Fitting a minibinder to an ArsR family regulator

The surface this binder covered was a mostly helical patch of leucine, valine, isoleucine and phenylalanine side chains, with a few charged groups among them. It belonged to a DNA-binding transcriptional regulator of the ArsR family, from Alphaproteobacteria. The binder, 74 residues long, laid two helices across it. No experiment has tested anything described here: the structures and outcomes are all computational predictions.

Target sequence: MDTNEAIEAFGALSHPGRIAIFRLLVAAGPEGLAAGRIGEQLGQKQNTTSVNLSVLERSGLVSSQRDGRQVIYWANFEAVGGLVAFLLEDCCGSRSEACAPVAEILARPSIPQTEPVC

Starting binder sequence: PSLEQLATLLRRMEMASVKVARRLAQLAREAEAAGAGSEERVRQIRETGDEFKSLLRNLYEAFSEYYEKQKAAQ

Predicted complex (target, then binder):
């Protein structure tokens, strides 16, 4: 996972409604949940849930598949692993001064920082 | 994911949490040492650090709960 992908993932999770959806999907496991069930369990309007799921899916943190007339969503375990590995590589590369992408993310979360050494 | 994969992810999240916290504390100290005019930068570092800590805590709690559920079902 590169810096731009990490920024997208953090941005997707930096909203209470999206965090709630993500945690629900982690709990549901690989079977996932249909969008309607997600909205019902969280008390979110259907259009809000759909927008939030779209953001999460674009970031790679959530995957979906059509199952008949409904779309099933689930948390992407590999994407979460990639995000965590990115943080570990940033903080524990060969030299900490040379690996400072956390500082770059801190500087501009809305504008990608492209040269975080490492 | 298997129980081993989940345990590995949780261990890595714990490591990442400590390393991110350590790096953020270092950045805040460096910004403070810059002297006058550093207060906004220090505040930005602390606020972003709080967001990272909250995010990592939410992820850890979600996957820890799932891990315990899968372990109990074994």
């Amino acid at each position: 996972m590169d810096t731009n992908e990490a920024i997208e993932a953090f941005g997707a999770l930096s909203h209470p409604g999206r965090i709630a959806i993500f945690r629900l999907l982690v709990a549901a496991g690989p079977e996932g949940l249909a969008a309607g069930r997600i909205g019902e369990q969280l008390g979110q309007k259907q259009n809000t849930t759909s927008v939030n799921l779209s953001v999460l899916e674009r970031s790679g943190l959530v995957s979906s598949q059509r199952d008949g007339r409904q779309v099933i969503y689930w948390a992407n375990f590999e994407a979460v692993g990639g995000l965590v590995a990115f943080l570990l590589e940033d903080c524990c590369g060969s030299r900490s001064e040379a690996c400072a992408p956390v500082a770059e993310i801190l500087a501009r979360p809305s504008i990608p920082q492209t040269e975080p050494v490492c | 994911p298997s129980l081993e994969q989940l345990a590995t992810l949780l261990r890595r999240m714990e490591m990442a949490s400590v390393k991110v916290a350590r790096r953020l504390a270092q950045l805040a100290r460096e910004a403070e040492a810059a002297g006058a005019g550093s207060e906004e930068r220090v505040r930005q570092i602390r606020e972003t650090g709080d967001e990272f800590k909250s995010l990592l805590r939410n992820l850890y709690e979600a996957f820890s709960e799932y891990y315990e559920k899968q372990k109990a079902a074994q």

Each variant carried one mutation in the binder and was compared with the best design so far, initially the starting sequence. A mutation was carried forward only if it improved on that design.

The E61→K variant was expected to be a weaker binder. E61, on the binder's second helix, had formed a salt bridge with the target's R23, whereas lysine hardly reached that arginine. The binder shifted, its N58 lost a hydrogen bond to the same arginine, and its M15 came away from target L88. Replacing an attraction with two like charges probably explains the setback.

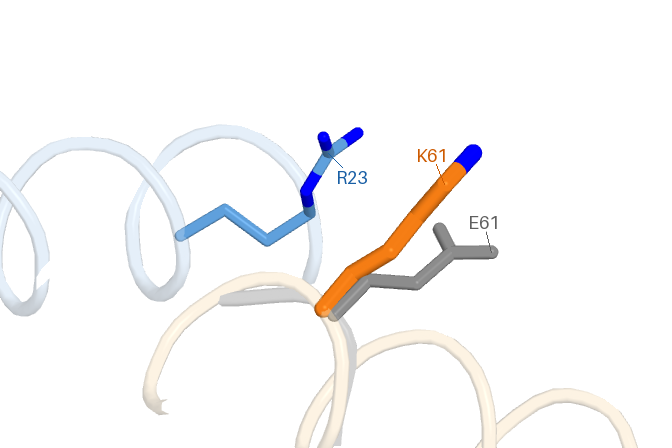
E61→K beside target R23, with the old side chain in gray, the new one in orange and the target's residue in blue. In every panel, a dashed line is a polar contact in that particular model; some don't hold up in repeat predictions, and the text doesn't count them.

With L9→Q, the prediction was a much weaker binder. L9, on the first helix, had rested against the target's F77, V80 and V84, and the glutamine variant could not be placed on the target with confidence. A polar amide is likely a poor match for these side chains, which offer it no hydrogen bonds in exchange for the water it gives up.

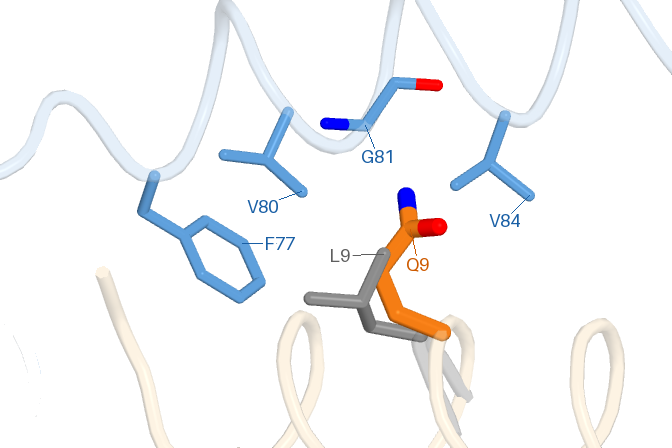
L9→Q laid onto the earlier design's pose, with target F77, V80, G81 and V84.

M13→F was also expected to weaken binding greatly. The methionine, one turn further along the first helix, had touched target V84. No reliable pose emerged with phenylalanine. Both residues are hydrophobic, so the trouble may have been shape: a rigid ring cannot bend into a space as methionine can.

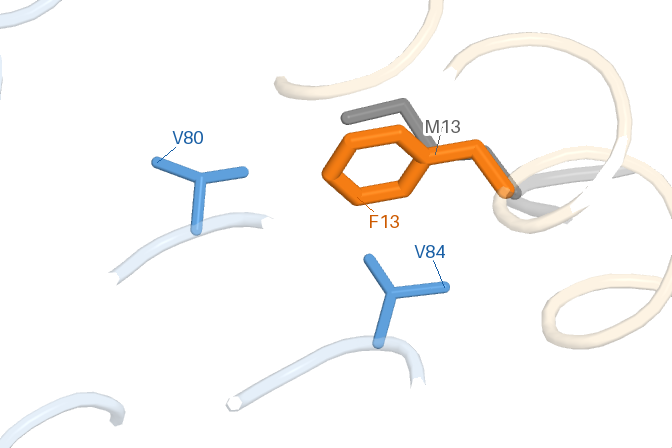
M13→F superimposed on the earlier design's pose, near target V80 and V84.

R12→V gave a far weaker predicted binder. The first-helix arginine had lain against target L88, and valine kept that contact while adding target V84 and V102. The binder moved, bringing its T8 onto target I105 and pulling its L56 off target L87. New hydrophobic contacts at one position evidently did not guarantee a better fit overall.

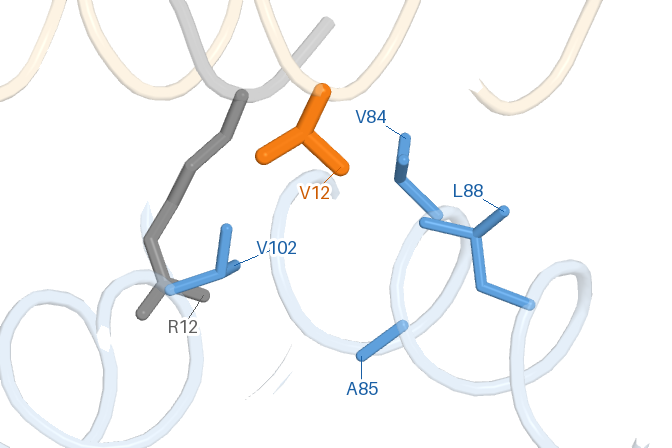
R12→V with target V84, A85, L88 and V102.

Shortening a second-helix leucine, L56→V, was expected to make a weaker binder. L56 had reached target L87, but valine found no consistent partner. The pose changed, and binder M15 lost touch with target L88. Valine is one carbon smaller and branches closer to the backbone, so it probably could not span the gap.

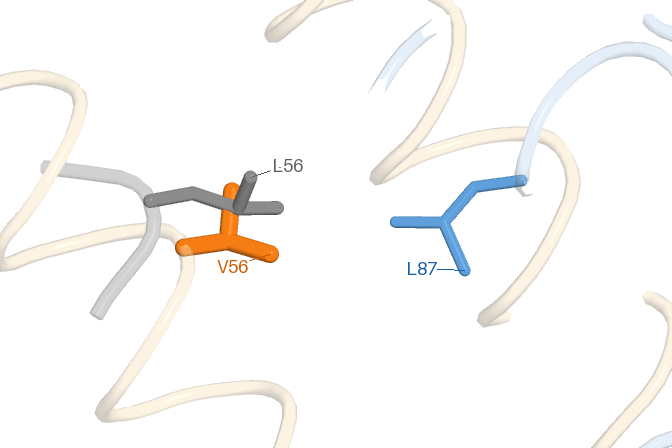
L56→V beside target L87.

The A16→M variant was predicted to bind far more weakly. A16 had sat against target L88 from the middle of the first helix, and with methionine there the binder's placement became uncertain. Where an alanine already touches the target, the helix lies close to it, and there may be no room for a long side chain.

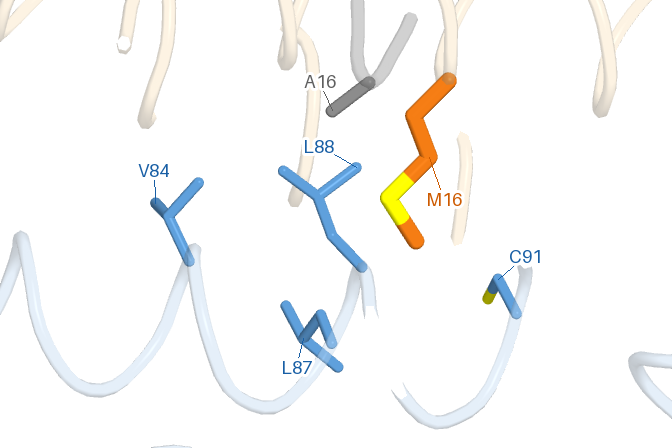
A16→M among target V84, L87, L88 and C91.

T48→I left the expected binding about the same. The threonine, on the second helix, had contacted target L106, while isoleucine made no lasting target contact in a shifted pose. The more hydrophobic side chain apparently found nothing useful to cover, and threonine stayed.

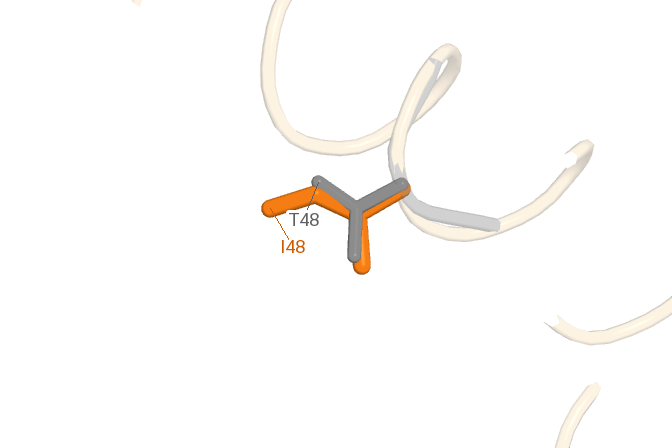
T48→I with the old binder laid onto the new pose and no target residue near enough to draw.

R12→I was expected to be a weaker binder. Isoleucine retained the arginine's contact with target L88 and added target V84, but the binder shifted and its L9 lost hold of that same valine. Both isoleucine and valine branch at the beta carbon, which suits a helix less well than arginine's long, flexible stem. That may have contributed to both results at this position.

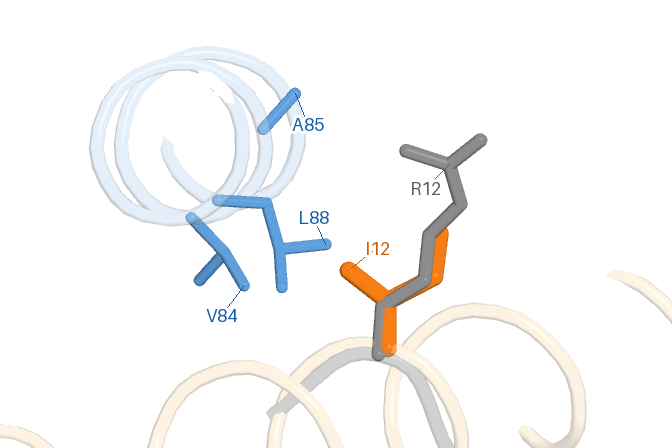
R12→I with target V84, A85 and L88.

For M13→W, predicted binding fell sharply. Methionine's contact with target V84 gave way to a complex with no dependable arrangement. Together with the phenylalanine result, this suggested that the site could not accommodate a bulky aromatic ring.

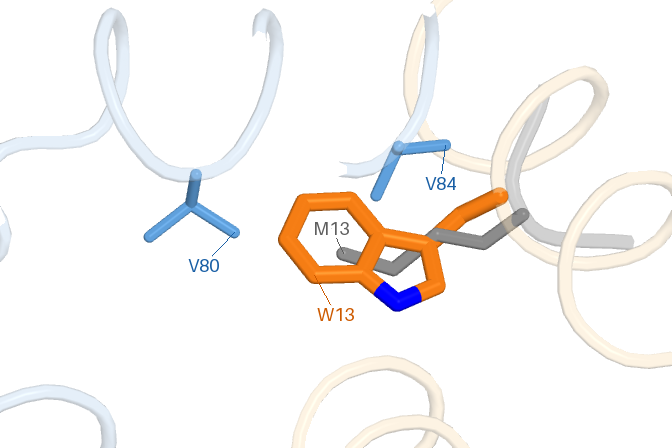
M13→W near target V80 and V84.

L56→A produced what was expected to be a much weaker binder. Without the leucine that had met target L87, the binder had no convincing pose. Valine had been worse than leucine and alanine was far worse, a trend consistent with a need for hydrophobic reach here.

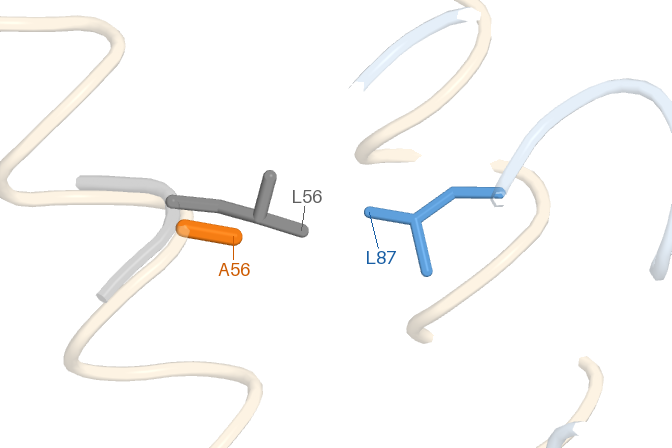
L56→A laid onto the earlier design's pose, beside target L87.

A much weaker binder was also predicted for L9→G. Glycine removed the side chain that had covered target F77, V80 and V84, and no trustworthy pose remained. Glycine can destabilize a helix, but since glutamine had also fared badly, the simplest shared explanation was the loss of leucine's hydrophobic packing.

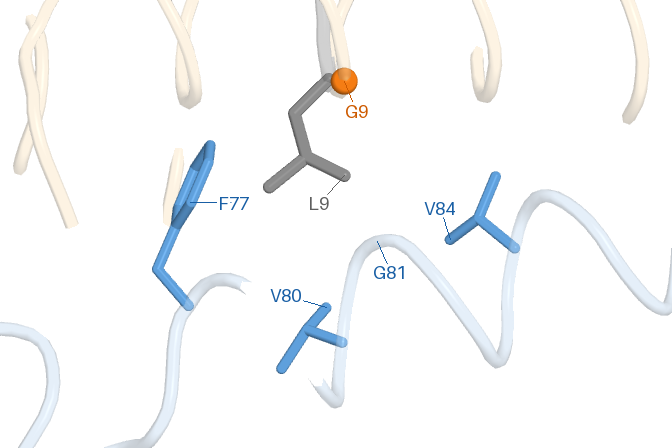
L9→G superimposed on the earlier design's pose, with target F77, V80, G81 and V84.

The A62→L variant was expected to be a far weaker binder. A62, on the second helix, had nestled against the target's R23 and V26, and the leucine version could not be positioned reliably. As at binder position 16, a small residue seemed to let the helix approach closely, where a larger one might wedge the surfaces apart.

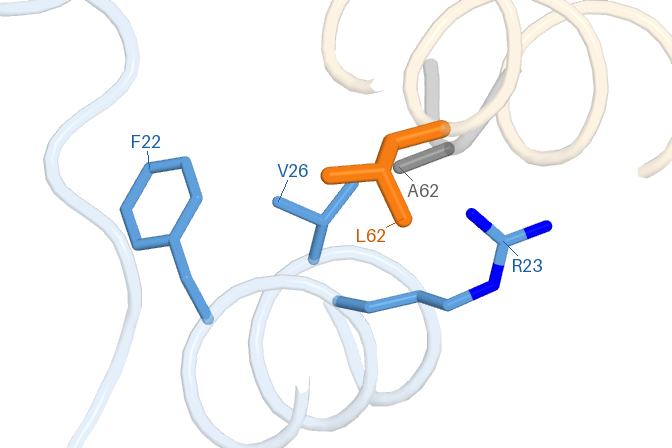
A62→L with target F22, R23 and V26.

L55→A made little difference to predicted binding. The second-helix leucine had touched the target's F10 and L13, and alanine kept only F10. As the pose adjusted, binder K19 gained a contact with target D90, while binder N58 lost its packing and hydrogen bond with target R23. Gains and losses may have balanced, and the mutation was not kept.

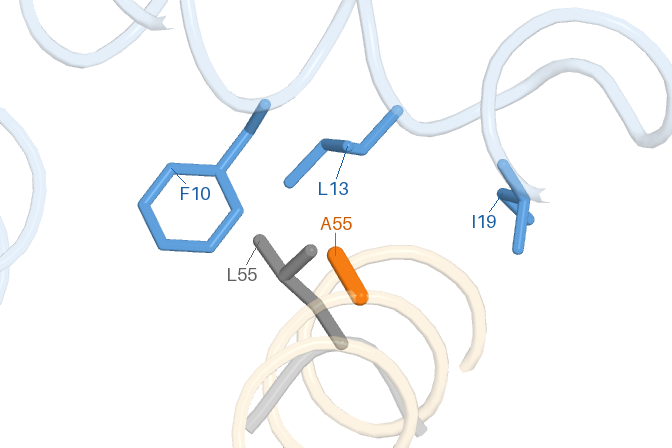
L55→A with target F10, L13 and I19.

M13→L was expected to be a stronger binder, and it became the best design so far. Leucine lay against target V84 just as methionine had, so the contacts alone did not explain the gain. Leucine is similar in size to methionine but has less flexibility to lose on binding, and it may have filled the site without the crowding suspected for phenylalanine and tryptophan.

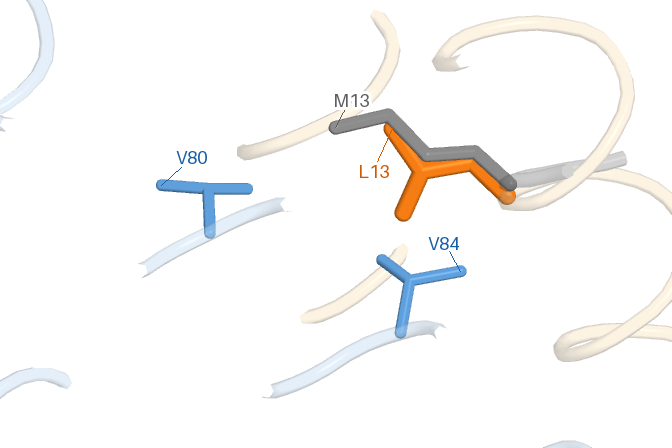
M13→L near target V80 and V84.

Adding L24→G to that design strengthened predicted binding again, and the mutation was carried forward. In the M13→L design, L24 on the first helix had pressed against target L106, which glycine only grazed. An improvement from giving up a hydrophobic contact has no obvious explanation, particularly with glycine inside a helix. One possibility is that removing bulk let neighboring side chains settle better on the target.

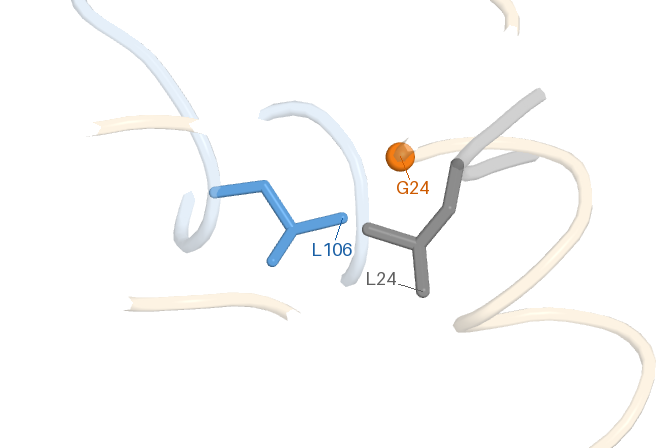
L24→G beside target L106.

L55→V, made on top of both retained mutations, was expected to give a stronger binder still and was kept too. Valine touched the target's F10 and L13, as leucine had. With the partners unchanged, the reason was uncertain. Valine may have fitted more compactly while preserving the contact that alanine had lost, although alanine was tried in the starting design.

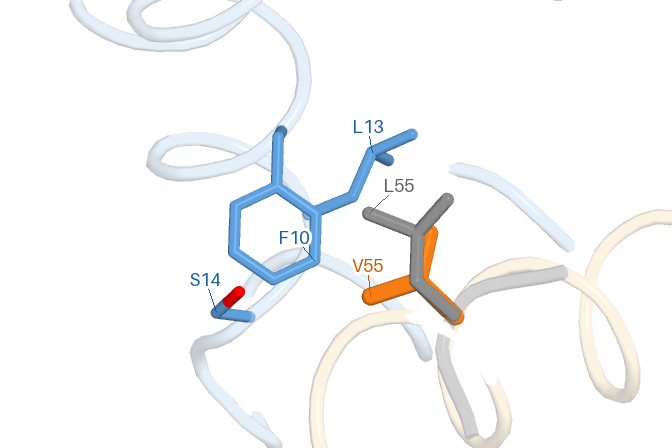
L55→V with target F10, L13 and S14.

The E51→R variant was predicted to bind about as well as the best design so far, and glutamate stayed. Both side chains leaned on target F10 from the second helix. Unlike binder E61, this glutamate had no salt bridge with the target to lose, which may be why reversing its charge mattered so little.

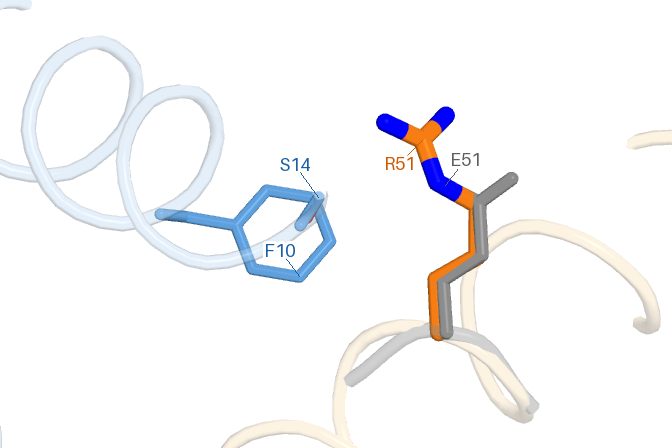
E51→R with target F10 and S14.

With Y66→F, expected binding was essentially unchanged. The tyrosine, late in the second helix, had covered the target's V26, A27 and G29, and phenylalanine still met V26 and G29. The ring seemed to do the useful work, with little help from the hydroxyl, and tyrosine was retained.

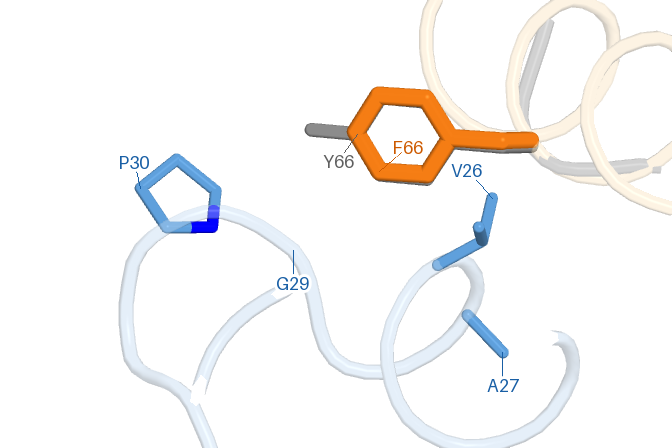
Y66→F with target V26, A27, G29 and P30.

The best design overall was M13→L/L24→G/L55→V. It was expected to be a much stronger binder than the start, and its interface was predicted with confidence.

Final binder sequence: PSLEQLATLLRRLEMASVKVARRGAQLAREAEAAGAGSEERVRQIRETGDEFKSVLRNLYEAFSEYYEKQKAAQ

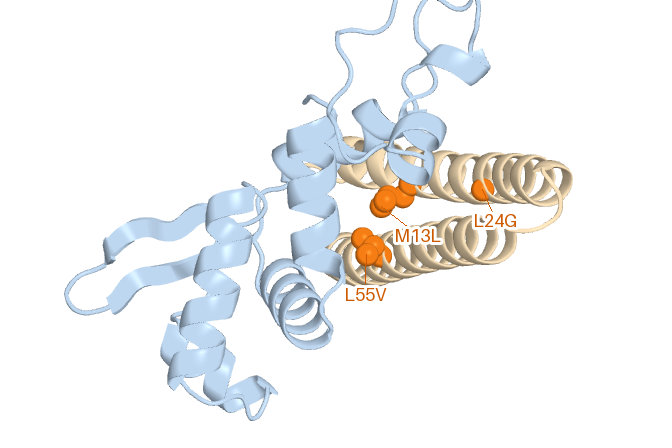
The final complex, with the target in pale blue, the binder in pale orange and the positions changed by M13→L/L24→G/L55→V as orange spheres.

For this target, the predictions favored hydrophobic side chains of carefully matched size. The clearest preferences were for leucine at binder position 9 against target F77 and V80, at position 13 against target V84, and at position 56 against target L87. The binder's F52, L59 and F63 extended this hydrophobic face in the model, though they were never varied. Smaller residues were favored elsewhere in the binder: alanine at 16 and 62, glycine at 24 and valine at 55.

Among the polar positions, the predictions favored keeping binder R12 alongside target L88 and an acidic residue at binder position 61 facing target R23. In the final model, that target arginine also paired with binder E65 and hydrogen-bonded to binder N58, while binder K19 formed a salt bridge with target D90. Binder positions 48, 51 and 66 tolerated the replacements tried. The changes to avoid in the binder, by these predictions, were a polar residue or glycine at 9, beta-branched residues at 12, aromatic rings at 13, added bulk at 16 or 62, a shorter side chain at 56 and a positive charge at 61.